# Antibody Fv mutants against a molybdopterin synthase sulfur carrier subunit

The target is the molybdopterin synthase sulfur carrier subunit from Bacteroidota.

Target sequence (residues unprefixed): MQIKLKYFGEIAELIGSTEEVIKVDEGYYSNHLCNLLEKKHRGINSINYRIAINQAISNDTVVLNEADEVAFLPSFAGG

Starting Fv (heavy chain H:, light chain L:, each numbered sequentially): VH: QVQLQQSGPELEKPGASVKISCKASGYTFTDVFYNWVKQSHGKSLEWIGLIFQPFGIKSYNQKFRGKATLTVDKSSSTAYMDLLSLTSEDSAVYFCARTTSNSKDKVYWGSGTPVTVSS VL: DIELTQSPAIMSASPGEKVTMTCSASSSLTYIHWYQQKSGTSPKRWIYDTSKLMSGVPGRFSGSGSGNSYSLTISSVEAEDDATYYCQQSEDFVFTFGSGTKVEIK

Co-folded model of the target and the binder:
């Protein structure tokens, strides 16, 4: 299945892109996606970040669906 | 220069709904947050919530979930707040404020929209 | 939710006096911001990231603190400092304002 990724701030700078589309297995979880990117891009795990799935901040591990949009937002004090 | 123009004063009855607008002009940033803040007369500031313009990502103060709904229209650079099921406790001035991910950046404020709820 | 308690709620000072106000957090924080609001106007961010002054803020203002306890100090107050000051936190995209400290200049 295909997942749309959006990158913001320091994460976008480290990765060198603001977006990508990836292909993952059916039933993939949000935490597995985070682990995948932390392995692929050295340094992401040193950035404090949050994810939003389809425009909602996600605090829990959830199953991803086809064409979901997952945004990676660096946590910051300014808002 | 960035300016936030809020819609005018509202006078409503209990149980009604109101939609407040906040239009940005002089604007060149894409990664901005629209914040909404309530201030009852003579009282402190209460943060209601924010919406992140690029994708409409939202976060709410739990106190205002079910009371307030935030939206943004990217094409007109306008943020909206709907207040539902109005009571006299919703009578206040409602500010919009634009923030960015960088705390050093200037915060731009609207002049506020007074909402009065009377029977 | 994180609560921010400001003290004192109201204070009076004469020009030239040093004033200090506090902001206590119910949970440990990384940063705090301060806003100034004059009567009848919109708030302005005044101090960001605990101790850094926004552009145009006079050097008599300072901020300090860490964890659960933060303060704003005006080294020598001036008449224009008559305002209400709010602390604010922004952990995890959930913002909180403090109760406010009203400073009256006599």
């Amino acid at each position: 299945m295909q997942i749309k990724l959006k990158y913001f701030g320091e994460i976008a700078e480290l990765i060198g892109s603001t977006e990508e589309v990836i292909k993952v297995d059916e039933g993939y979880y949000s935490n597995h996606l985070c682990n995948l990117l932390e392995k692929k891009h050295r340094g992401i795990n040193s950035i404090n970040y949050r994810i939003a799935i389809n425009q909602a901040i996600s605090n829990d591990t959830v199953v991803l669906n086809e064409a979901d949009e997952v945004a990676f937002l660096p946590s910051f004090a300014g808002g | 220069q960035v300016q936030l123009q809020q819609s005018g004063p509202e006078l409503e009855k209990p149980g009604a709904s109101v939609k407040i607008s906040c239009k940005a002009s002089g604007y060149t940033f894409t990664d901005v947050f629209y914040n909404w803040v309530k201030q009852s007369h003579g009282k402190s500031l209460e943060w209601i919530g924010l919406i992140f313009q690029p994708f409409g990502i939202k976060s709410y103060n739990q106190k205002f979930r079910g009371k307030a709904t935030l939206t943004v229209d990217k094409s007109s650079s306008t943020a909206y707040m709907d207040l539902l099921s109005l009571t006299s406790e919703d009578s206040a001035v409602y500010f919009c404020a634009r923030t960015t991910s960088n705390s050093k950046d200037k915060v731009y404020w609207g002049s506020g929209t007074p909402v009065t709820v009377s029977s | 939710d994180i609560e921010l308690t400001q003290s004192p709620a109201i204070m009076s000072a004469s020009p030239g006096e040093k004033v200090t106000m506090t902001c206590s957090a119910s949970s440990s924080l990384t940063y705090i911001h301060w806003y100034q609001q004059k009567s009848g106007t919109s708030p302005k961010r005044w101090i960001y990231d605990t101790s850094k002054l926004m552009s145009g803020v006079p050097g008599r203002f300072s901020g300090s603190g860490s964890g659960n306890s933060y303060s704003l100090t005006i080294s020598s107050v001036e008449a224009e400092d008559d305002a209400t000051y709010y602390c604010q936190q922004s952990e995890d995209f959930v913002f909180t304002f403090g109760s406010g400290t009203k400073v009256e200049i006599k």

All structures are model-generated, and every effect on binding is predicted from them rather than measured.

## The aromatic contacts and the target's tail

The first mutant is H:F52Y/L:F95T. H:F52, in CDR-H2, lies against target F8 and L73, and L:F95, in CDR-L3, against the terminal G79. In this variant, predicted recognition of the target is about equal to that of the starting design, which remains the running best. The tyrosine keeps F8 but loses L73, and the threonine only grazes G79. New contacts from H:K58 and H:S59 to target I57 may compensate.

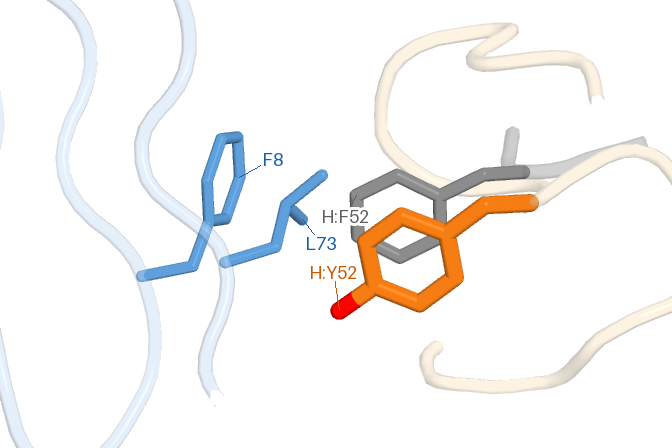
H:F52Y beside target F8 and L73, with the old side chain gray, the new one orange and target residues blue. Dashes in these pictures mark polar contacts in a single prediction; the text follows the consensus of the predictions, so the two can differ.

In H:D31L/H:F52L/L:F95M, the same two phenylalanines change along with H:D31, a CDR-H1 residue that brushes F8. The variant has been scored against the running best, and its predicted binding is judged roughly equivalent. H:L31 finds no lasting partner, while H:L52 and L:M95 just reach L73 and G79. Neither ring seems essential in this setting.

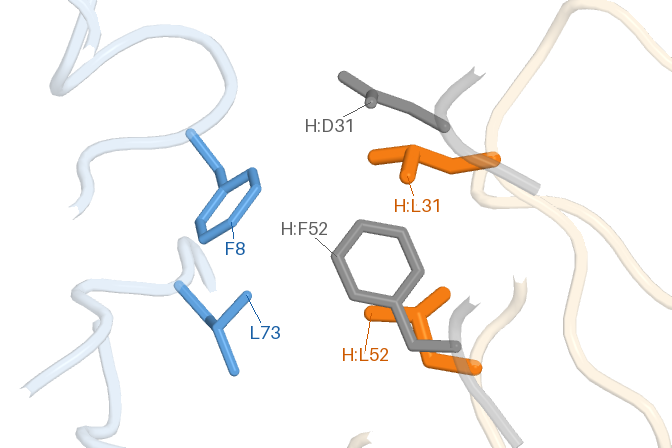
H:F52L and H:D31L near target F8 and L73.

H:F33H/H:T99L/H:S101W replaces two residues touching F76, H:F33 in CDR-H1 and H:S101 in CDR-H3, plus H:T99, which skims G79. Introduced into this binder, the set is predicted to be about neutral. The tryptophan covers G9, L73 and P74, and the leucine meets G79. However, the histidine has no stable contact and two hydrogen bonds to the target backbone disappear, so gains and losses may cancel.

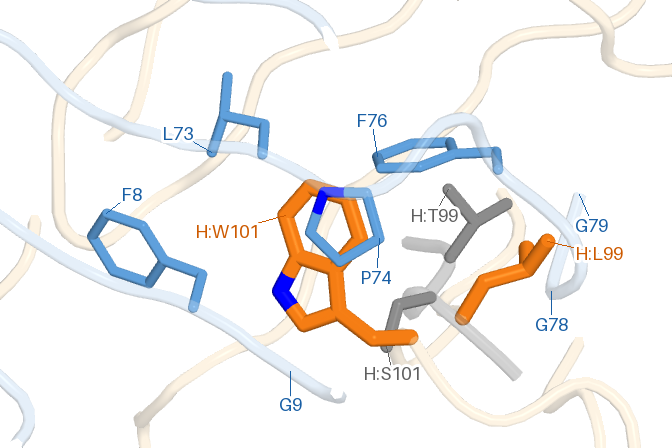
H:S101W and H:T99L with target G9, L73, P74, F76 and G79.

L:Y31N/L:F93L alters the CDR-L1 tyrosine resting on A77 and the CDR-L3 phenylalanine lodged among R50, I57, L73 and F76. With both in place, the binder plausibly binds the target worse, according to the prediction. The model cannot place the complex reliably. Losing two broad rings may remove too much nonpolar surface, though their separate effects are unresolved here.

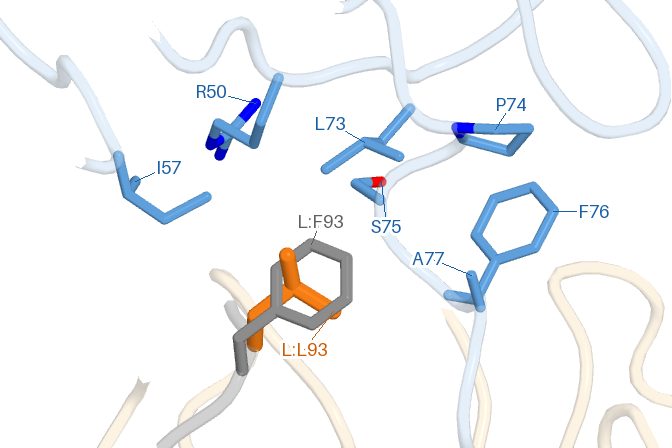
L:F93L among target R50, I57, L73 and F76.

H:F33Y/L:S90T adds a hydroxyl to the ring touching F76 and a methyl to the CDR-L3 serine that hydrogen-bonds to the A77 backbone. Predicted recognition is improved, and this mutant becomes the running best. H:Y33, L:T90 and L:F95 all now meet F76. L:D49 gains a hydrogen bond to the G79 backbone, while L:T90 and L:H33 no longer bond to A77. A snugger enclosure of F76 is a likely reason, though neither substitution can be credited alone.

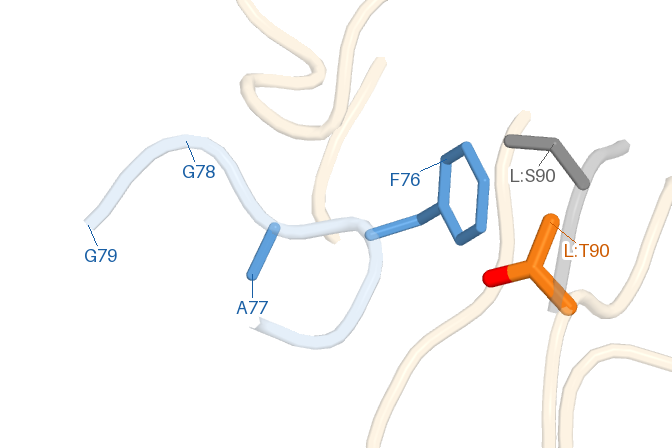
L:S90T beside target F76, A77, G78 and G79.

## CDR-L3 and the neighboring loops

H:S101N/L:F93G/L:F95Y changes three residues along the tail. H:S101 now touches P74 and pairs backbones with A77, L:F93 spans R50, I57, L73, S75 and F76, and L:F95 adjoins F76. Against the running best, predicted binding is judged far worse. No dependable arrangement emerges. Glycine removes a side chain with many partners and loosens the loop, making it the main suspect, although the other substitutions may contribute.

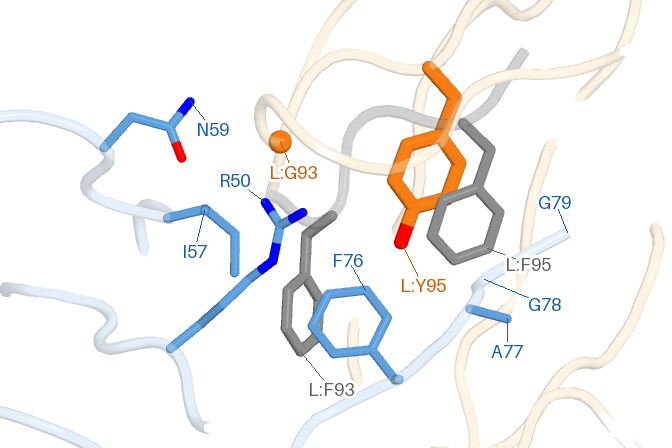
L:F93G and L:F95Y near target R50, I57 and F76.

In L:D49R/L:E91Q, the CDR-L2 aspartate being replaced hydrogen-bonds to the G78 and G79 backbone, while L:E91 has no regular partner. The pair is predicted to be roughly neutral for binding and is not carried forward. The binder shifts on the target: the arginine forms a salt bridge with E10 and a hydrogen bond to the S46 backbone, and the glutamine brushes N48 and S75. One set of polar contacts appears to be traded for another of similar worth.

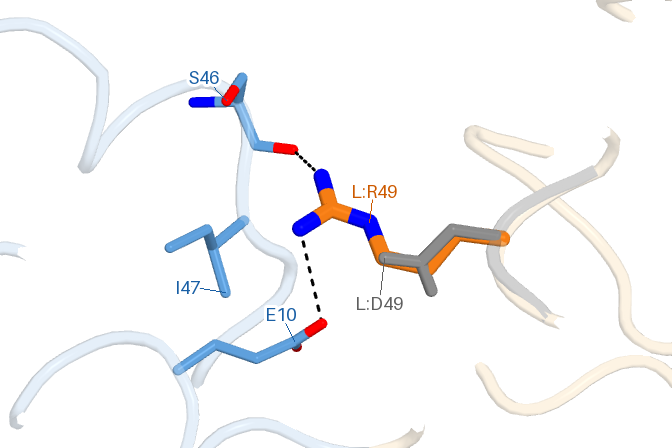
L:D49R with target E10, S46 and I47, the old binder laid onto the new pose.

H:F55R/H:I57T changes the nonpolar face of CDR-H2. H:F55 lies on K6 and F8 and hydrogen-bonds to Q55 through its backbone, while H:I57 sits among target A52, Q55, I57 and L73. With these substitutions, the binder is expected to bind far worse. Its position on the target becomes uncertain. Threonine may fill the hydrophobic patch poorly, and arginine may be repelled by K6.

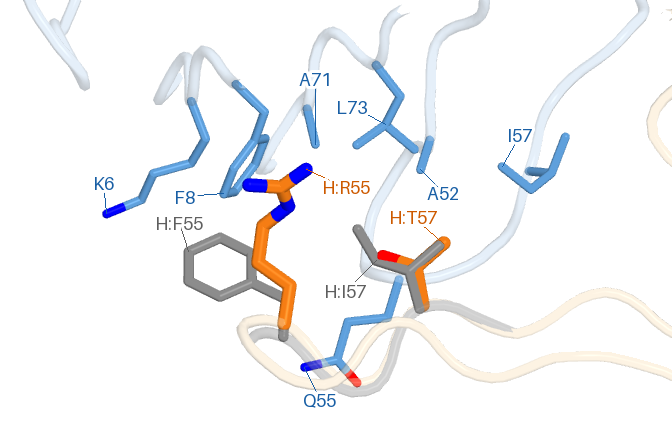
H:I57T and H:F55R near target K6, F8, A52, I57 and L73, the variant laid onto the earlier design's pose.

L:F93L now comes alone, replacing the ring that reaches R50, I57, L73, S75 and F76. Predicted recognition is poorer than in the running best, and the model settles on no trustworthy complex. The loss belongs to this one position. Leucine is still hydrophobic, so the site probably needs the size and flat face of the ring.

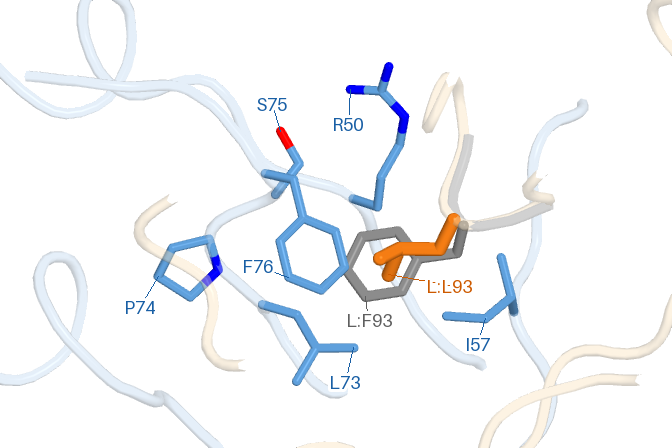
L:F93L with target R50, I57, L73, S75 and F76.

L:T90K replaces the threonine beside F76. The variant's computed binding is judged worse than that of the running best. Lysine still touches F76, but the binder shifts, separating H:Y33 from F76, H:S101 from P74 and L:Y31 from A77. A long, charged side chain seems to fit poorly in this nonpolar enclosure.

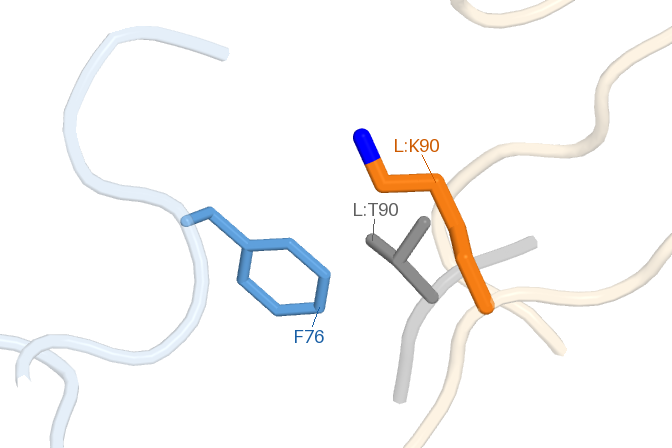
L:T90K next to target F76.

H:I57K/L:T90F changes that same neighbor of F76 and the isoleucine contacting target A52, Q55, I57 and L73. Together they are a large predicted setback for binding, with no credible docking. Lysine would put a charge on a hydrophobic patch, and phenylalanine may crowd F76. Either could be responsible.

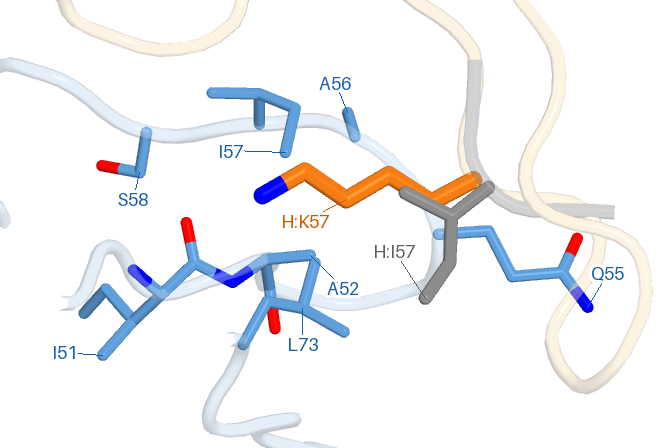
H:I57K near target A52, Q55, I57 and L73, the variant laid onto the earlier design's pose.

H:F52L/H:K58S/L:F93L replaces the ring on F8 and L73, the lysine whose backbone pairs with Q55, and the CDR-L3 ring between R50 and F76. So changed, the binder is expected to bind worse, and its placement is again unresolved. L:F93L is unfavorable by itself and could account for this. The heavy-chain substitutions do not rescue it.

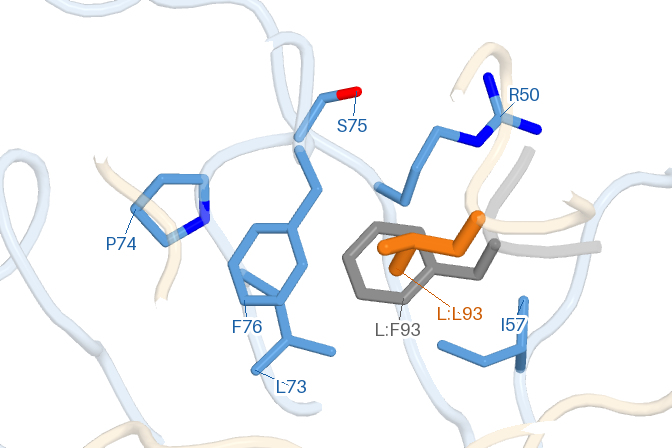
L:F93L amid target R50, I57, L73 and F76.

## The residues facing R50 and F76

H:Y33I/L:D92G changes the tyrosine on F76 and the CDR-L3 aspartate that forms a salt bridge with R50 and touches N59. Predicted recognition is poorer than in the running best. Isoleucine keeps F76 and reaches G79, but glycine only grazes R50, I57 and N59, and L:T90 leaves F76. Losing the charge pair and rearranging around F76 may outweigh new hydrogen bonds from H:N35 and H:T99 to G79.

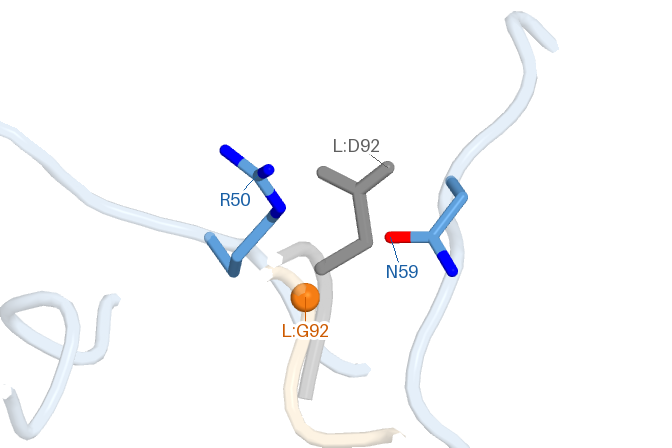
L:D92G beside target R50 and N59.

H:Y33F/H:S103N/L:D92E revisits both positions and also replaces H:S103, a CDR-H3 serine hydrogen-bonded to the F76 and A77 backbone. Its predicted binding is judged worse. Glutamate preserves the R50 salt bridge, but H:F33 has no persistent contact and the asparagine merely skims F76. A weaker hold on the tail is the likely cost, which the salt bridge evidently does not offset.

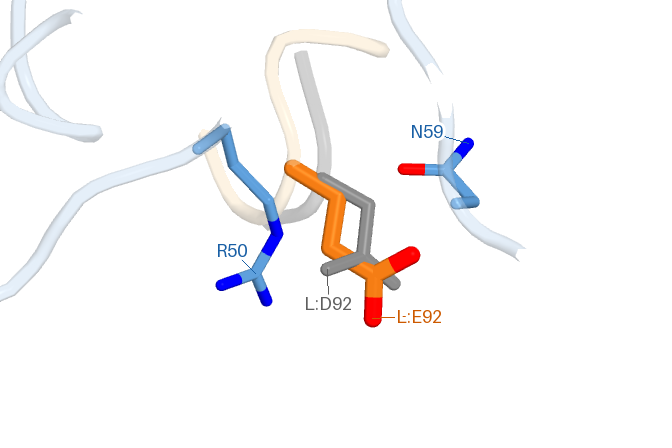
L:D92E with target R50 and N59.

## The heavy-chain loops near F8 and Q55

H:F55A removes the ring lying on K6 and F8, at a residue whose backbone hydrogen-bonds to Q55. Introduced alone, it is a predicted improvement for binding and becomes the running best. Alanine keeps the backbone bond and gives up the ring's contacts, while the H:S101 contact with P74 and the L:D49 bond to G79 also go. The contacts do not explain the gain; perhaps a small side chain lets the loop sit more comfortably.

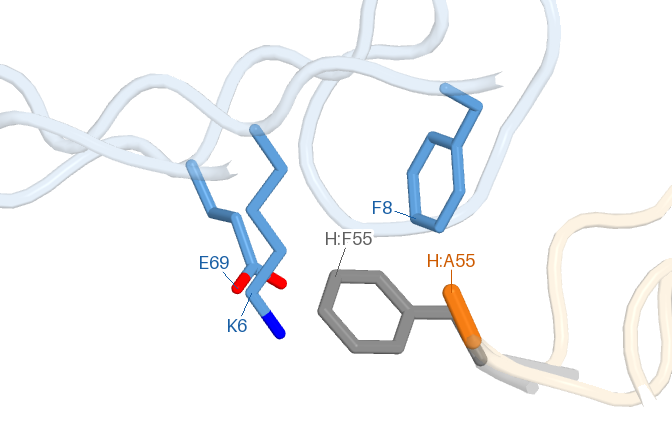
H:F55A near target K6, F8 and E69.

H:P54E/H:G56N/H:S101E replaces two CDR-H2 residues that lightly touch F8 and Q55, respectively, and the serine pairing backbones with A77. With these in place, the binder plausibly binds better, as modelled, and all three are carried forward. H:E54 and H:A55 lie against F8, and H:N56 hydrogen-bonds to Q55. H:E101 retains the A77 pairing, reaches G9 and P74, and bonds to the E10 backbone. Longer side chains probably widen the interface, though their individual shares are unknown.

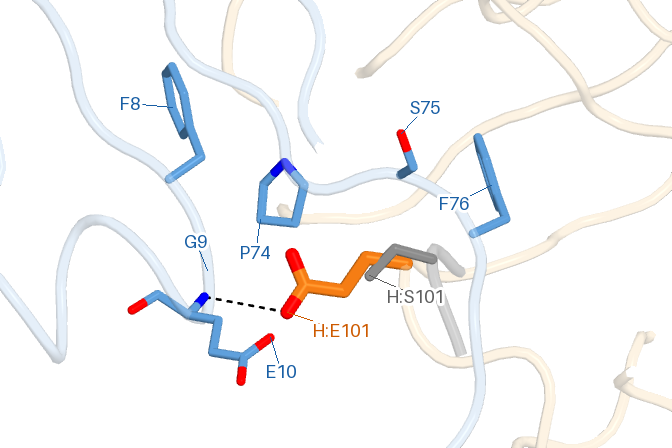
H:S101E with target F8, G9, E10 and P74.

H:F29S/H:N56S changes a CDR-H1 phenylalanine with no sustained target contact and the asparagine bonded to Q55. Predicted recognition is improved, making this the running best. H:S29 also lacks a partner, H:S56 only brushes Q55, and H:E101 loses its bond to E10, while H:L50 regains a contact with F76. These changes offer no clear explanation, but they suggest that the two lost hydrogen bonds are dispensable.

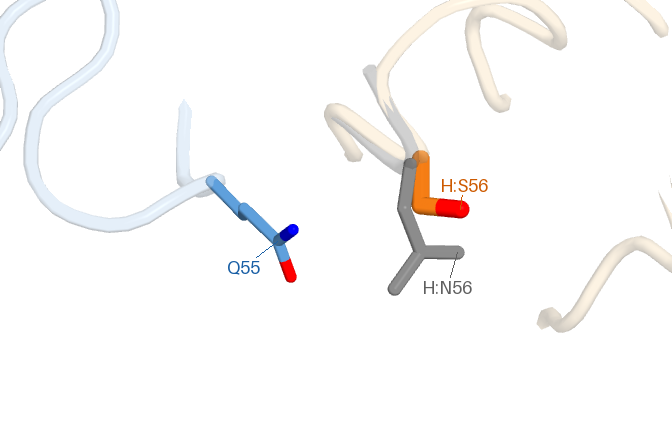
H:N56S beside target Q55.

## The complete interface

The best design overall carries H:F29S/H:F33Y/H:P54E/H:F55A/H:G56S/H:S101E/L:S90T. It is predicted to bind far better than the starting Fv, and its interface is modelled with confidence.

Final Fv: VH: QVQLQQSGPELEKPGASVKISCKASGYTSTDVYYNWVKQSHGKSLEWIGLIFQEASIKSYNQKFRGKATLTVDKSSSTAYMDLLSLTSEDSAVYFCARTTENSKDKVYWGSGTPVTVSS VL: DIELTQSPAIMSASPGEKVTMTCSASSSLTYIHWYQQKSGTSPKRWIYDTSKLMSGVPGRFSGSGSGNSYSLTISSVEAEDDATYYCQQTEDFVFTFGSGTKVEIK

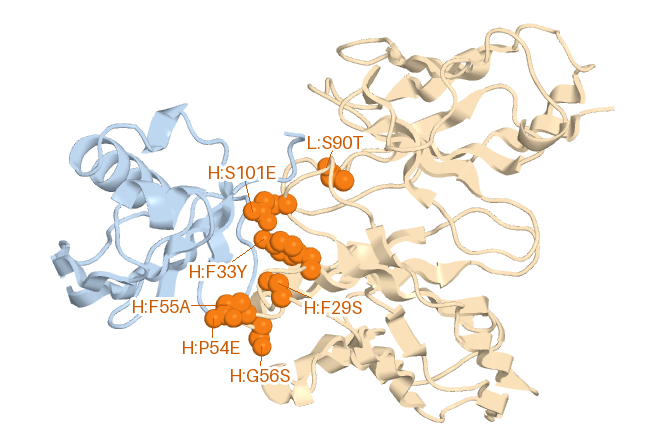
The whole final complex, with the target pale blue, the binder pale orange and side chains that differ from the start as orange spheres.

## What this target wants from a binder

The predictions favor nonpolar cover for target I57, L73 and F76. The clearest requirement is phenylalanine at L:93, where even leucine is a setback. Isoleucine at H:57 covers the adjoining patch, and both mutants that put a polar or charged residue there fare far worse, although each carries another substitution. Around F76, the favored arrangement is tyrosine at H:33 and compact threonine at L:90, supported by H:L50 and L:F95.

Beside F8, the predictions prefer alanine to phenylalanine at H:55, while H:52 appears to tolerate some variation. Glutamates at H:54 and H:101 and serines at H:29 and H:56 belong to favorable combinations but are untested alone.

The modelled polar contacts mostly involve backbone atoms: H:A55 and H:K58 engage the stretch from Q55 to I57, and H:E101, H:N102, H:S103, L:Y31 and L:D49 hold the tail from F76 to G79. Aspartate at L:92 is worth keeping, though in the final model it engages N59 rather than forming the R50 salt bridge.

The predictions argue against shrinking L:F93, putting long or bulky side chains at L:90, making H:57 polar, or loosening the hold on the tail. They also show that added contacts do not always mean better predicted binding.